Nanobody design against a Rhodococcus DUF3263 domain-containing protein

Target sequence: MRTTPHSRETFDLVNFAAKWHPYGGASAEEIMVTFGLTPELYELRLGHALDFYRSEQLHLSQELHRNMRSFCWKRVERRERGCTRTATP

Starting nanobody: EVQLVESGGGLVQPGGSLRLSCVGSGRTFEDYVTGWYRQAPGQEPEFLARIYISGRLSYADSVKGRFTISRDLAKSTVYLQMDYLKPEDTAVYYCNALDVWTGEDAWGQGTQVTVSS

Here is the predicted structure of the unmutated complex.
Amino acid sequence: MRTTPHSRETFDLVNFAAKWHPYGGASAEEIMVTFGLTPELYELRLGHALDFYRSEQLHLSQELHRNMRSFCWKRVERRERGCTRTATP
Amino acid sequence: EVQLVESGGGLVQPGGSLRLSCVGSGRTFEDYVTGWYRQAPGQEPEFLARIYISGRLSYADSVKGRFTISRDLAKSTVYLQMDYLKPEDTAVYYCNALDVWTGEDAWGQGTQVTVSS
């Protein structure tokens, strides 16, 4: 498996997201400057990290972890419903 | 790069069922977000369902309750079970696999589903 949920980049994403969570989440510009990621890819990686790790491993309270997970996945799901991908054979 | 091949499309009467398969070659789906889209002639492609790496599922409201996405990682296959089919479900159905590390995705060639009496 190429993906490792224990990577340092994964924990950096979670720490960054926790910092911006009280302010409604980080902007696309802040995400790009910090990680070089689109919001779509950032939130996919963040959402998976929040699903794979326990609160203790992420150094988050259980409440914050739960709220961040819910917020992240709602944004991911809303984006997909509003964005149609073009099929390219 | 993963290559995707859809199958299982065909002609079915309203109220019928079909099961689509999407087989990936070259790589397993463990690092991929996989899903299904459809496109009718003259329309924009429409998201239907997705499985994320963690196993979390997402469905479009238009198919929730009628369509079920699943996967078999050992077989590198993603499925779409479609029940209670309606004429408005007629379209070419595509599977997609998104690599969460690179941001690159792959599309299958599509499989035609026609719902008609």
């Amino acid at each position: 498996m190429r993906t490792t949920p224990h990577s340092r980049e994964t924990f950096d994403l979670v720490n960054f997201a926790a910092k911006w969570h009280p302010y409604g989440g980080a902007s696309a510009e802040e995400i790009m400057v910090t990680f070089g990621l689109t919001p779509e890819l950032y939130e996919l990686r963040l959402g998976h990290a929040l699903d794979f790790y326990r609160s203790e491993q992420l150094h988050l309270s259980q409440e914050l972890h739960r709220n961040m997970r819910s917020f992240c996945w709602k944004r991911v799901e809303r984006r997909e419903r509003g964005c149609t991908r073009t099929a390219t054979p | 790069e993963v290559q995707l091949v859809e199958s299982g499309g065909g002609l079915v009467q309203p109220g019928g069922s079909l099961r689509l398969s999407c087989v990936g070659s070259g790589r397993t789906f463990e690092d991929y977000v996989t899903g299904w889209y459809r496109q009718a002639p003259g329309q924009e492609p429409e998201f239907l369902a997705r499985i994320y790496i963690s196993g979390r599922l997402s469905y479009a409201d238009s198919v929730k309750g009628r369509f079920t996405i699943s996967r078999d990682l050992a077989k590198s296959t993603v499925y779409l079970q479609m029940d209670y089919l309606k004429p408005e479900d007629t379209a070419v159905y595509y599977c997609n696999a998104l690599d969460v590390w690179t941001g690159e995705d792959a599309w299958g060639q599509g499989t035609q589903v026609t719902v008609s009496s």

The site lay on the target's helices, where L44, H48, F52, W73 and V76 offered packing surface among charged residues such as R45, D51 and E80. Target loops added R2, T3 and R85. Numbering is sequential along each chain, not by an antibody scheme. All structures and outcomes were computed, and none was measured.

The first candidate carried D31Y/W101H. In CDR1, D31 had packed against target R2 and hydrogen-bonded to its backbone. In CDR3, W101 had rested on target R2, T3 and R45, with a backbone hydrogen bond to R45. The candidate ranked lower than the start and could not be placed reliably. The smaller histidine may have covered too little surface, but either substitution could have been responsible.

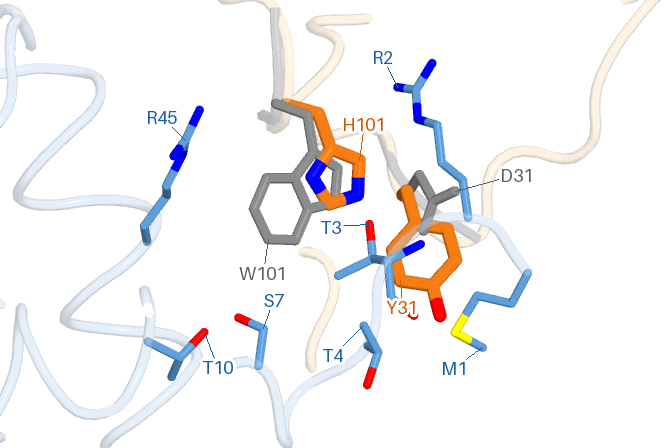
D31Y/W101H overlaid on the earlier pose near target R2, T3 and R45, with old side chains gray, new ones orange and target residues blue. Each close-up shows one of several predicted models, with close polar atoms joined by dashes; the text goes by what most predictions agree on, which may be fewer bonds.

Next came R56H/G103Q. In CDR2, R56 had formed a salt bridge with target D51 and lain against W73, close to the like charge of R69, while G103 only grazed target L41. This pair also ranked lower, with no dependable pose. Histidine is shorter than arginine and mostly neutral, so it plausibly gave up the salt bridge.

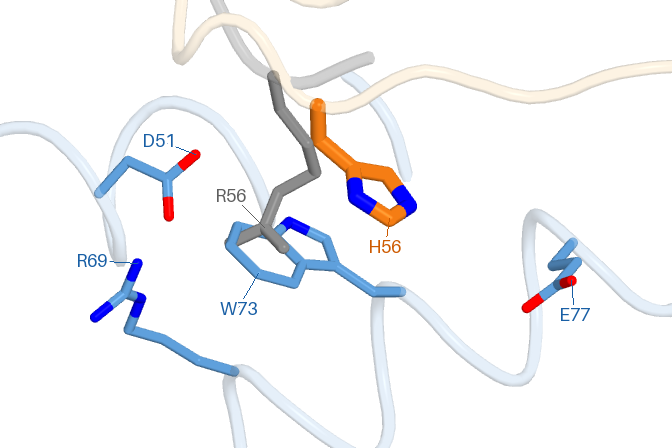
R56H with target D51, R69 and W73.

S54D/L98Y replaced a CDR2 serine that hydrogen-bonded to target D51 and a CDR3 leucine that brushed target E40, L44 and R85. It ranked below the start, and its placement was uncertain. An aspartate beside target D51 would be expected to repel it, though the bulkier tyrosine may also have fitted poorly.

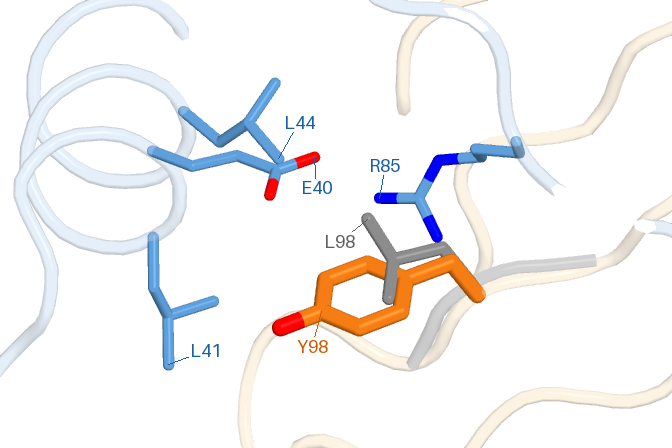
L98Y overlaid on the earlier pose near target E40, L44 and R85.

In D31N/I53Y, the aspartate against target R2 changed along with I53, which had packed on target H48 and F52 and made a backbone hydrogen bond to H48. The ranking fell, and no credible pose emerged. Tyrosine may have been too large for the space beside H48, although the loss of charge near R2 was not tested separately.

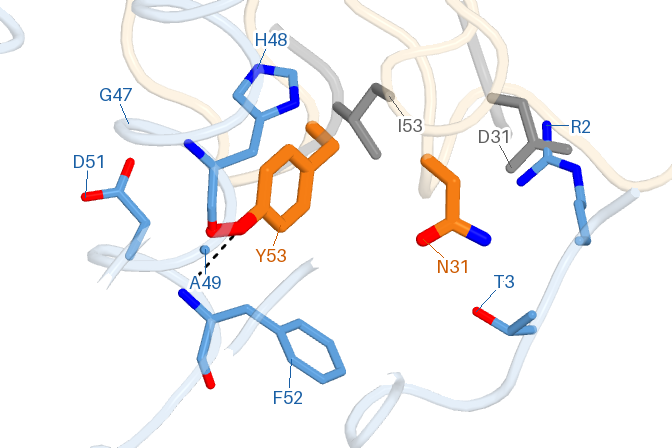
D31N/I53Y with target R2, H48 and F52.

L57N/Y59R altered CDR2 residues that had no consistent contact with the target. The candidate ranked lower and lacked a trustworthy pose. The contacts did not explain this, though an effect on the nanobody's own shape was possible.

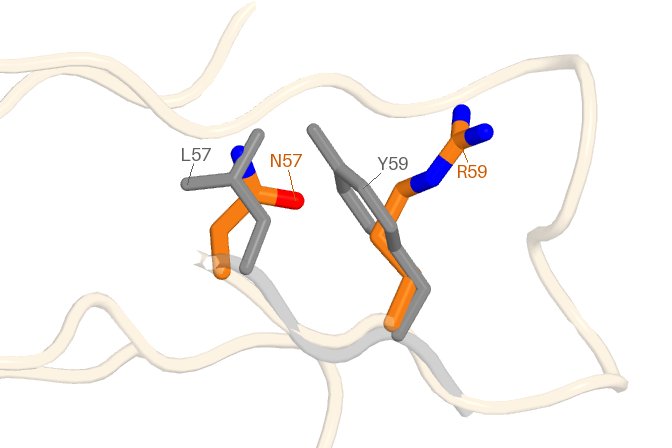
L57N/Y59R overlaid on the earlier pose, with no target residue close enough to draw.

R50S/Y52M changed the middle of the interface. R50 had formed a salt bridge with target E80, while Y52 lay across target L44, H48, W73 and V76 and hydrogen-bonded to E80. This candidate ranked lower too, without a reliable placement. Serine probably could not reach the glutamate, and methionine offered neither a flat ring nor a hydroxyl, so both links to E80 were likely lost.

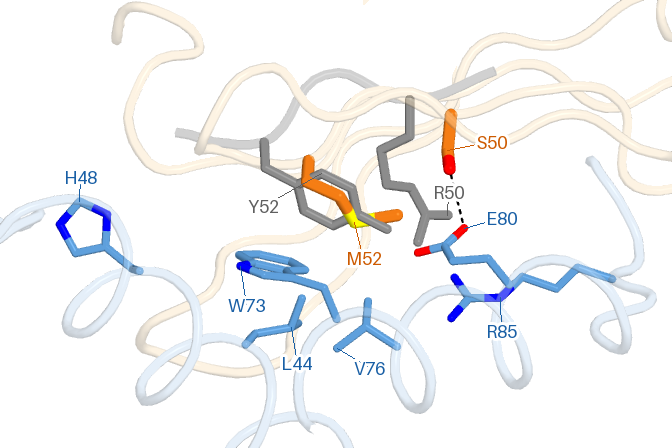
R50S/Y52M with target L44, H48, W73, V76 and E80.

T28N/S54L paired a CDR1 position that made no lasting contact with the serine bonded to target D51. It ranked higher and became the running best. L54 packed against target H48, D51 and F52, while N28 stayed out of contact and the binder's W101 lost its packing on target R2. Covering the target's rings with leucine probably outweighed the lost hydrogen bond, although the substitutions were not separated.

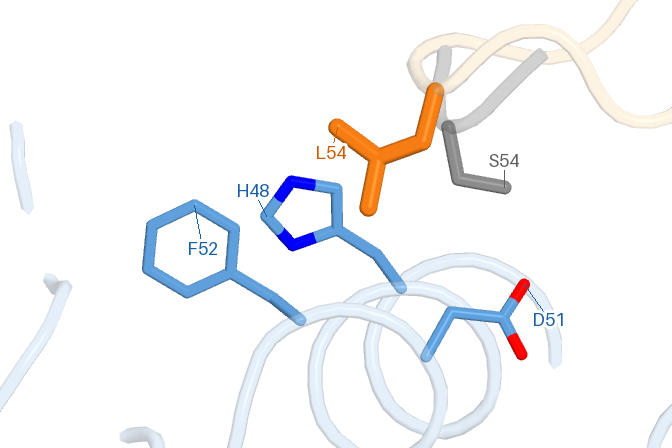
S54L with target H48, D51 and F52.

On that background, I53V/D99P changed the isoleucine resting on target H48 and a CDR3 aspartate that formed a salt bridge with target R2. It ranked far lower, and the binder could not be positioned with confidence. Proline removed the charge and may have distorted the backbone leading into V100 and W101. Valine also offered less packing surface.

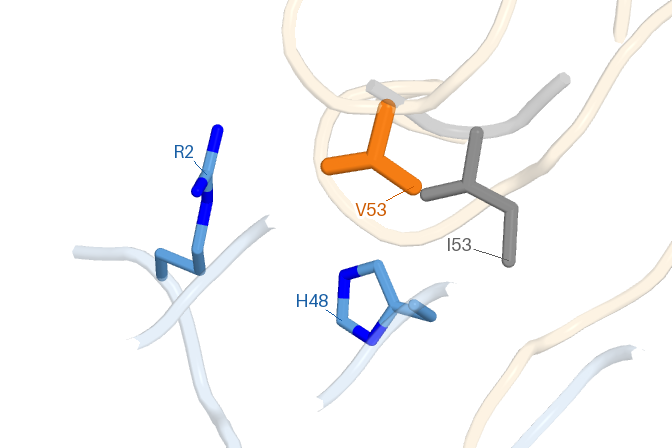
I53V with target R2 and H48.

The following candidate was S58I/V100I. S58 had hydrogen-bonded to target E80, and V100 had packed on target L44 and R45 with a backbone hydrogen bond to R45. The pair ranked higher, and both substitutions were carried forward. I58 lay against target E77, I100 kept the valine's contacts, and framework Y37 gained a hydrogen bond to target E80. Larger aliphatic side chains may have filled the interface better, since even charged target residues have carbon stems to pack against.

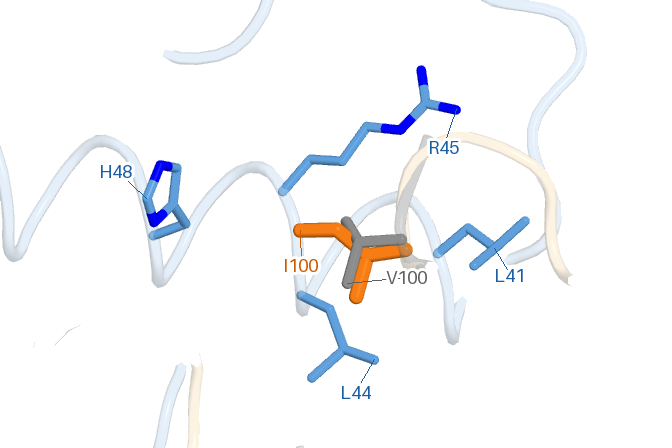
V100I with target L41, L44, R45 and H48.

R50K/D105Y changed the arginine paired with target E80, which also sat near the like charge of target R85, and the CDR3 aspartate paired with R85. The candidate ranked level with the running best and was not kept. K50 preserved the salt bridge to E80 without the close approach to R85. Y105 made no regular contact, and the binder's Y37 and N96 lost their contacts with R85. The bridge to R85 seemed dispensable, unless reduced repulsion had offset its loss.

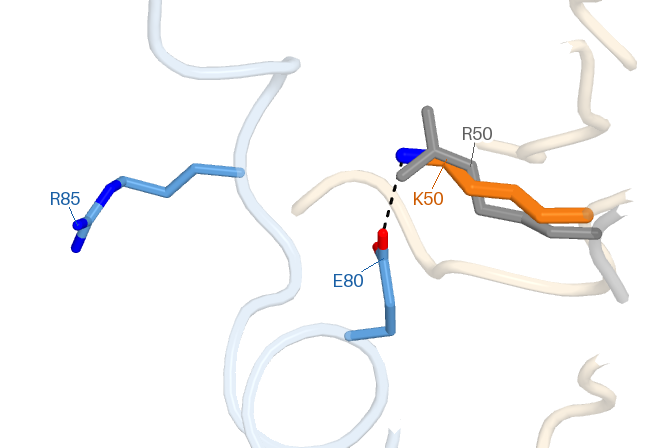
R50K with target E80 and R85.

I58L/Y59P replaced the isoleucine on target E77 and a tyrosine that only skimmed the same residue. The ranking was essentially unchanged, so the running best stood. L58 packed on target E77 and E80, P59 had no persistent contact, and framework Y94 picked up target P89. Position 58 appeared to accept either aliphatic shape.

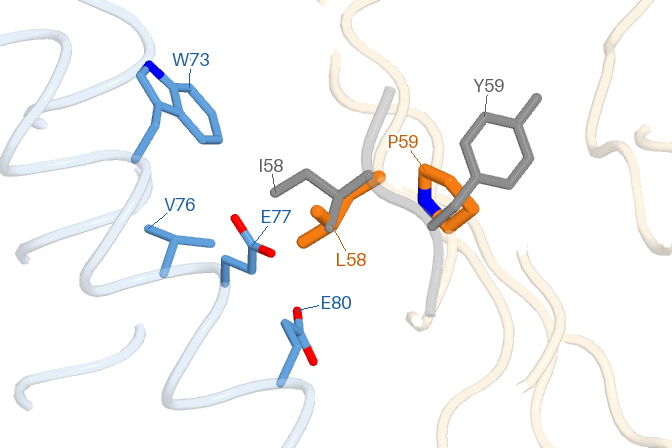
I58L/Y59P with target W73, V76, E77 and E80.

W101Q/D105Q put glutamine at both CDR3 positions. W101 had been packing on target R2, R45 and H48 with its backbone bonded to R45, and D105 still paired with target R85. This candidate ranked far lower. The pose shifted, neither glutamine held a contact, and framework Y37 and Y94 came away from target R85 and A87. Since the D105 salt bridge had already been lost without a net penalty, removal of the aromatic ring was the likelier cause.

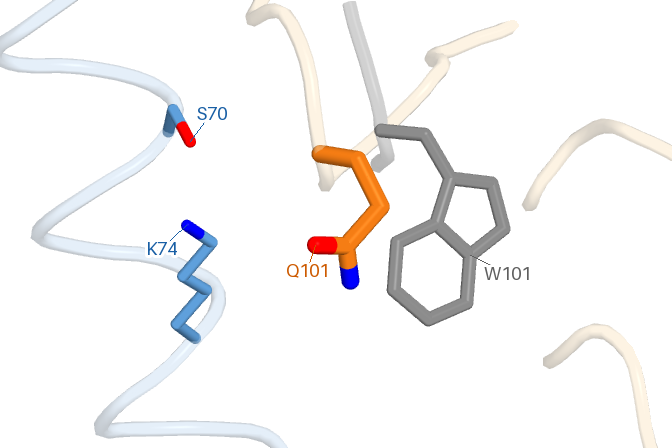
W101Q with the old and new binders superimposed, near target S70 and K74.

R50H/L98V changed the salt-bridge partner of target E80 and the leucine lightly touching target E40 and L44. It ranked about even with the running best and was set aside. H50 hydrogen-bonded to E80, V98 made no sustained contact, and I100 gained packing on target H48. Framework contacts with target E80, T84 and T86 were lost. A hydrogen bond from position 50 apparently could stand in for the salt bridge.

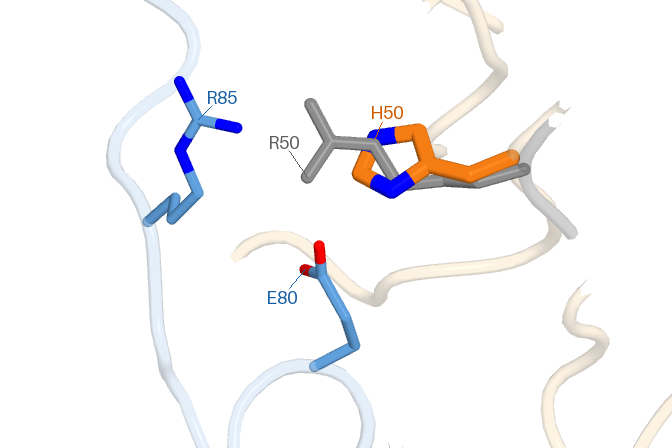
R50H with target E80 and R85.

W101Y/D105E again changed the tryptophan on target R2, R45 and H48 and the aspartate paired with target R85. It ranked higher and became the running best. Y101 kept the backbone bond to R45, packed on target P5, H6, R45 and H48, and added a hydrogen bond to H48. E105 had no stable contact, and the hydrogen bonds from Y37 to target E80 and from N96 to target R85 disappeared. The gain probably came from tyrosine combining a broad ring with a new polar contact, though it was not tested alone.

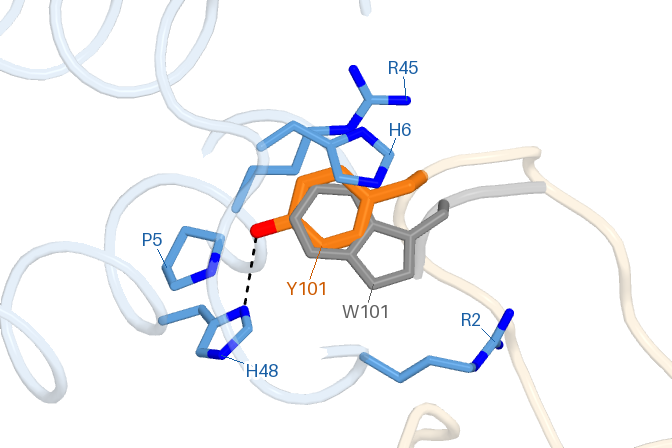
W101Y with target R2, P5, H6, R45 and H48.

D31I/I53P followed. By then D31 packed and formed a salt bridge with target R2 and hydrogen-bonded to the backbone of T3, while I53 rested on target T3 and H48. The pair ranked lower. I31 retained only packing on T3 and P53 only packing on H48, although I100 gained contact with H48. Either the lost polar contacts or a proline constraining CDR2 could have accounted for the drop.

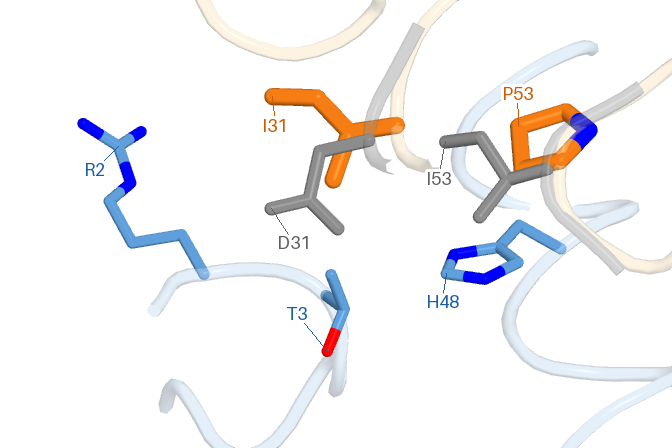
D31I/I53P with target R2, T3 and H48.

Y52S/R56T replaced both CDR2 residues lying on target W73. Y52 had also covered target L44 and V76 and bonded to E80, and R56 had paired with target D51. The ranking dropped far below the running best, and no convincing pose was found. Such short side chains probably left the hydrophobic patch uncovered and both acids out of reach.

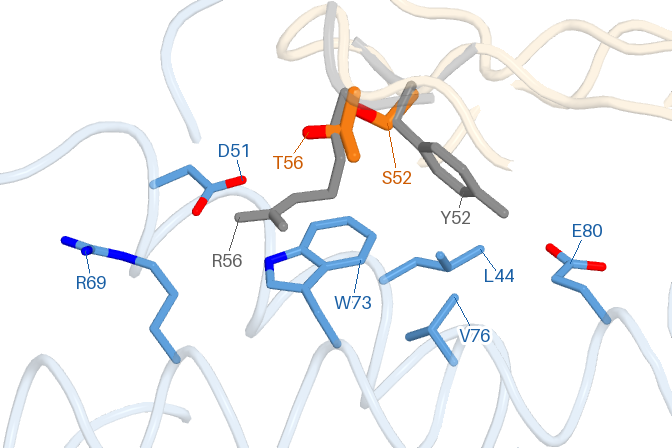
Y52S/R56T overlaid on the earlier pose near target L44, D51, W73, V76 and E80.

D31I/V33S changed the aspartate engaging target R2 and T3, together with a CDR1 valine that had no regular target contact. It ranked about the same as the running best, which was retained. I31 only grazed R2, S33 stayed clear of the target, and I100 again gained packing on target H48. This suggested that D31's polar contacts were expendable and that proline had been the costlier part of D31I/I53P, unless V33S compensated here.

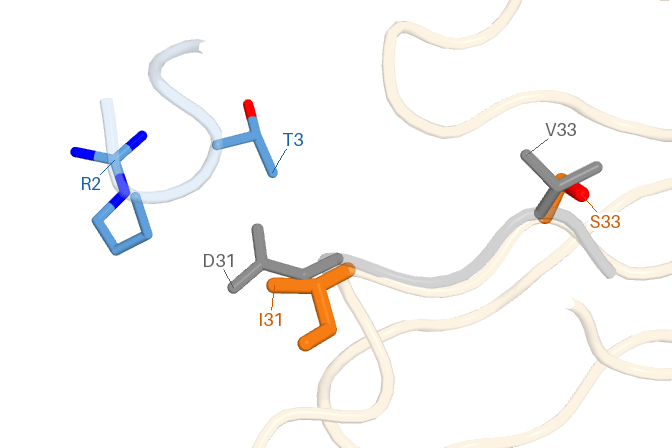
D31I/V33S with target R2 and T3.

The best design overall carried T28N/S54L/S58I/V100I/W101Y/D105E. It ranked far higher than the start, and its predicted interface was confident.

Final nanobody: EVQLVESGGGLVQPGGSLRLSCVGSGRNFEDYVTGWYRQAPGQEPEFLARIYILGRLIYADSVKGRFTISRDLAKSTVYLQMDYLKPEDTAVYYCNALDIYTGEEAWGQGTQVTVSS

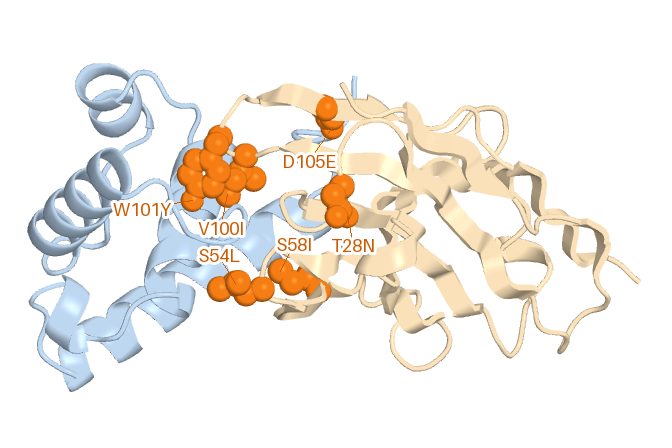
The final complex, with the target pale blue, the binder pale orange and side chains that differ from the start shown as orange spheres.

The predictions favored a binder that covered the target's helices with CDR2 and CDR3. In CDR2, that meant tyrosine at 52 across target L44, W73 and V76 with a hydrogen bond to E80, and arginine at 56 reaching target D51. It also meant isoleucine at 53 and leucine at 54 around target H48 and F52, and isoleucine or leucine at 58 against target E77. Position 50 suited a polar side chain able to reach target E80, whether arginine, lysine or histidine. In CDR3, the favored pair was isoleucine at 100 on target L44 and R45 and a large aromatic at 101, preferably tyrosine bonded to target H48, with both backbones engaging R45. The salt bridges from positions 31 and 105 appeared less important.

The predictions argued against shortening 52 or 56, putting histidine or glutamine at 101, placing an acid at 54 beside target D51, introducing proline at 53 or 99, and changing I53 to tyrosine or valine. Each of these preferences was inferred from paired substitutions, so the contribution of any single residue to predicted binding remained uncertain.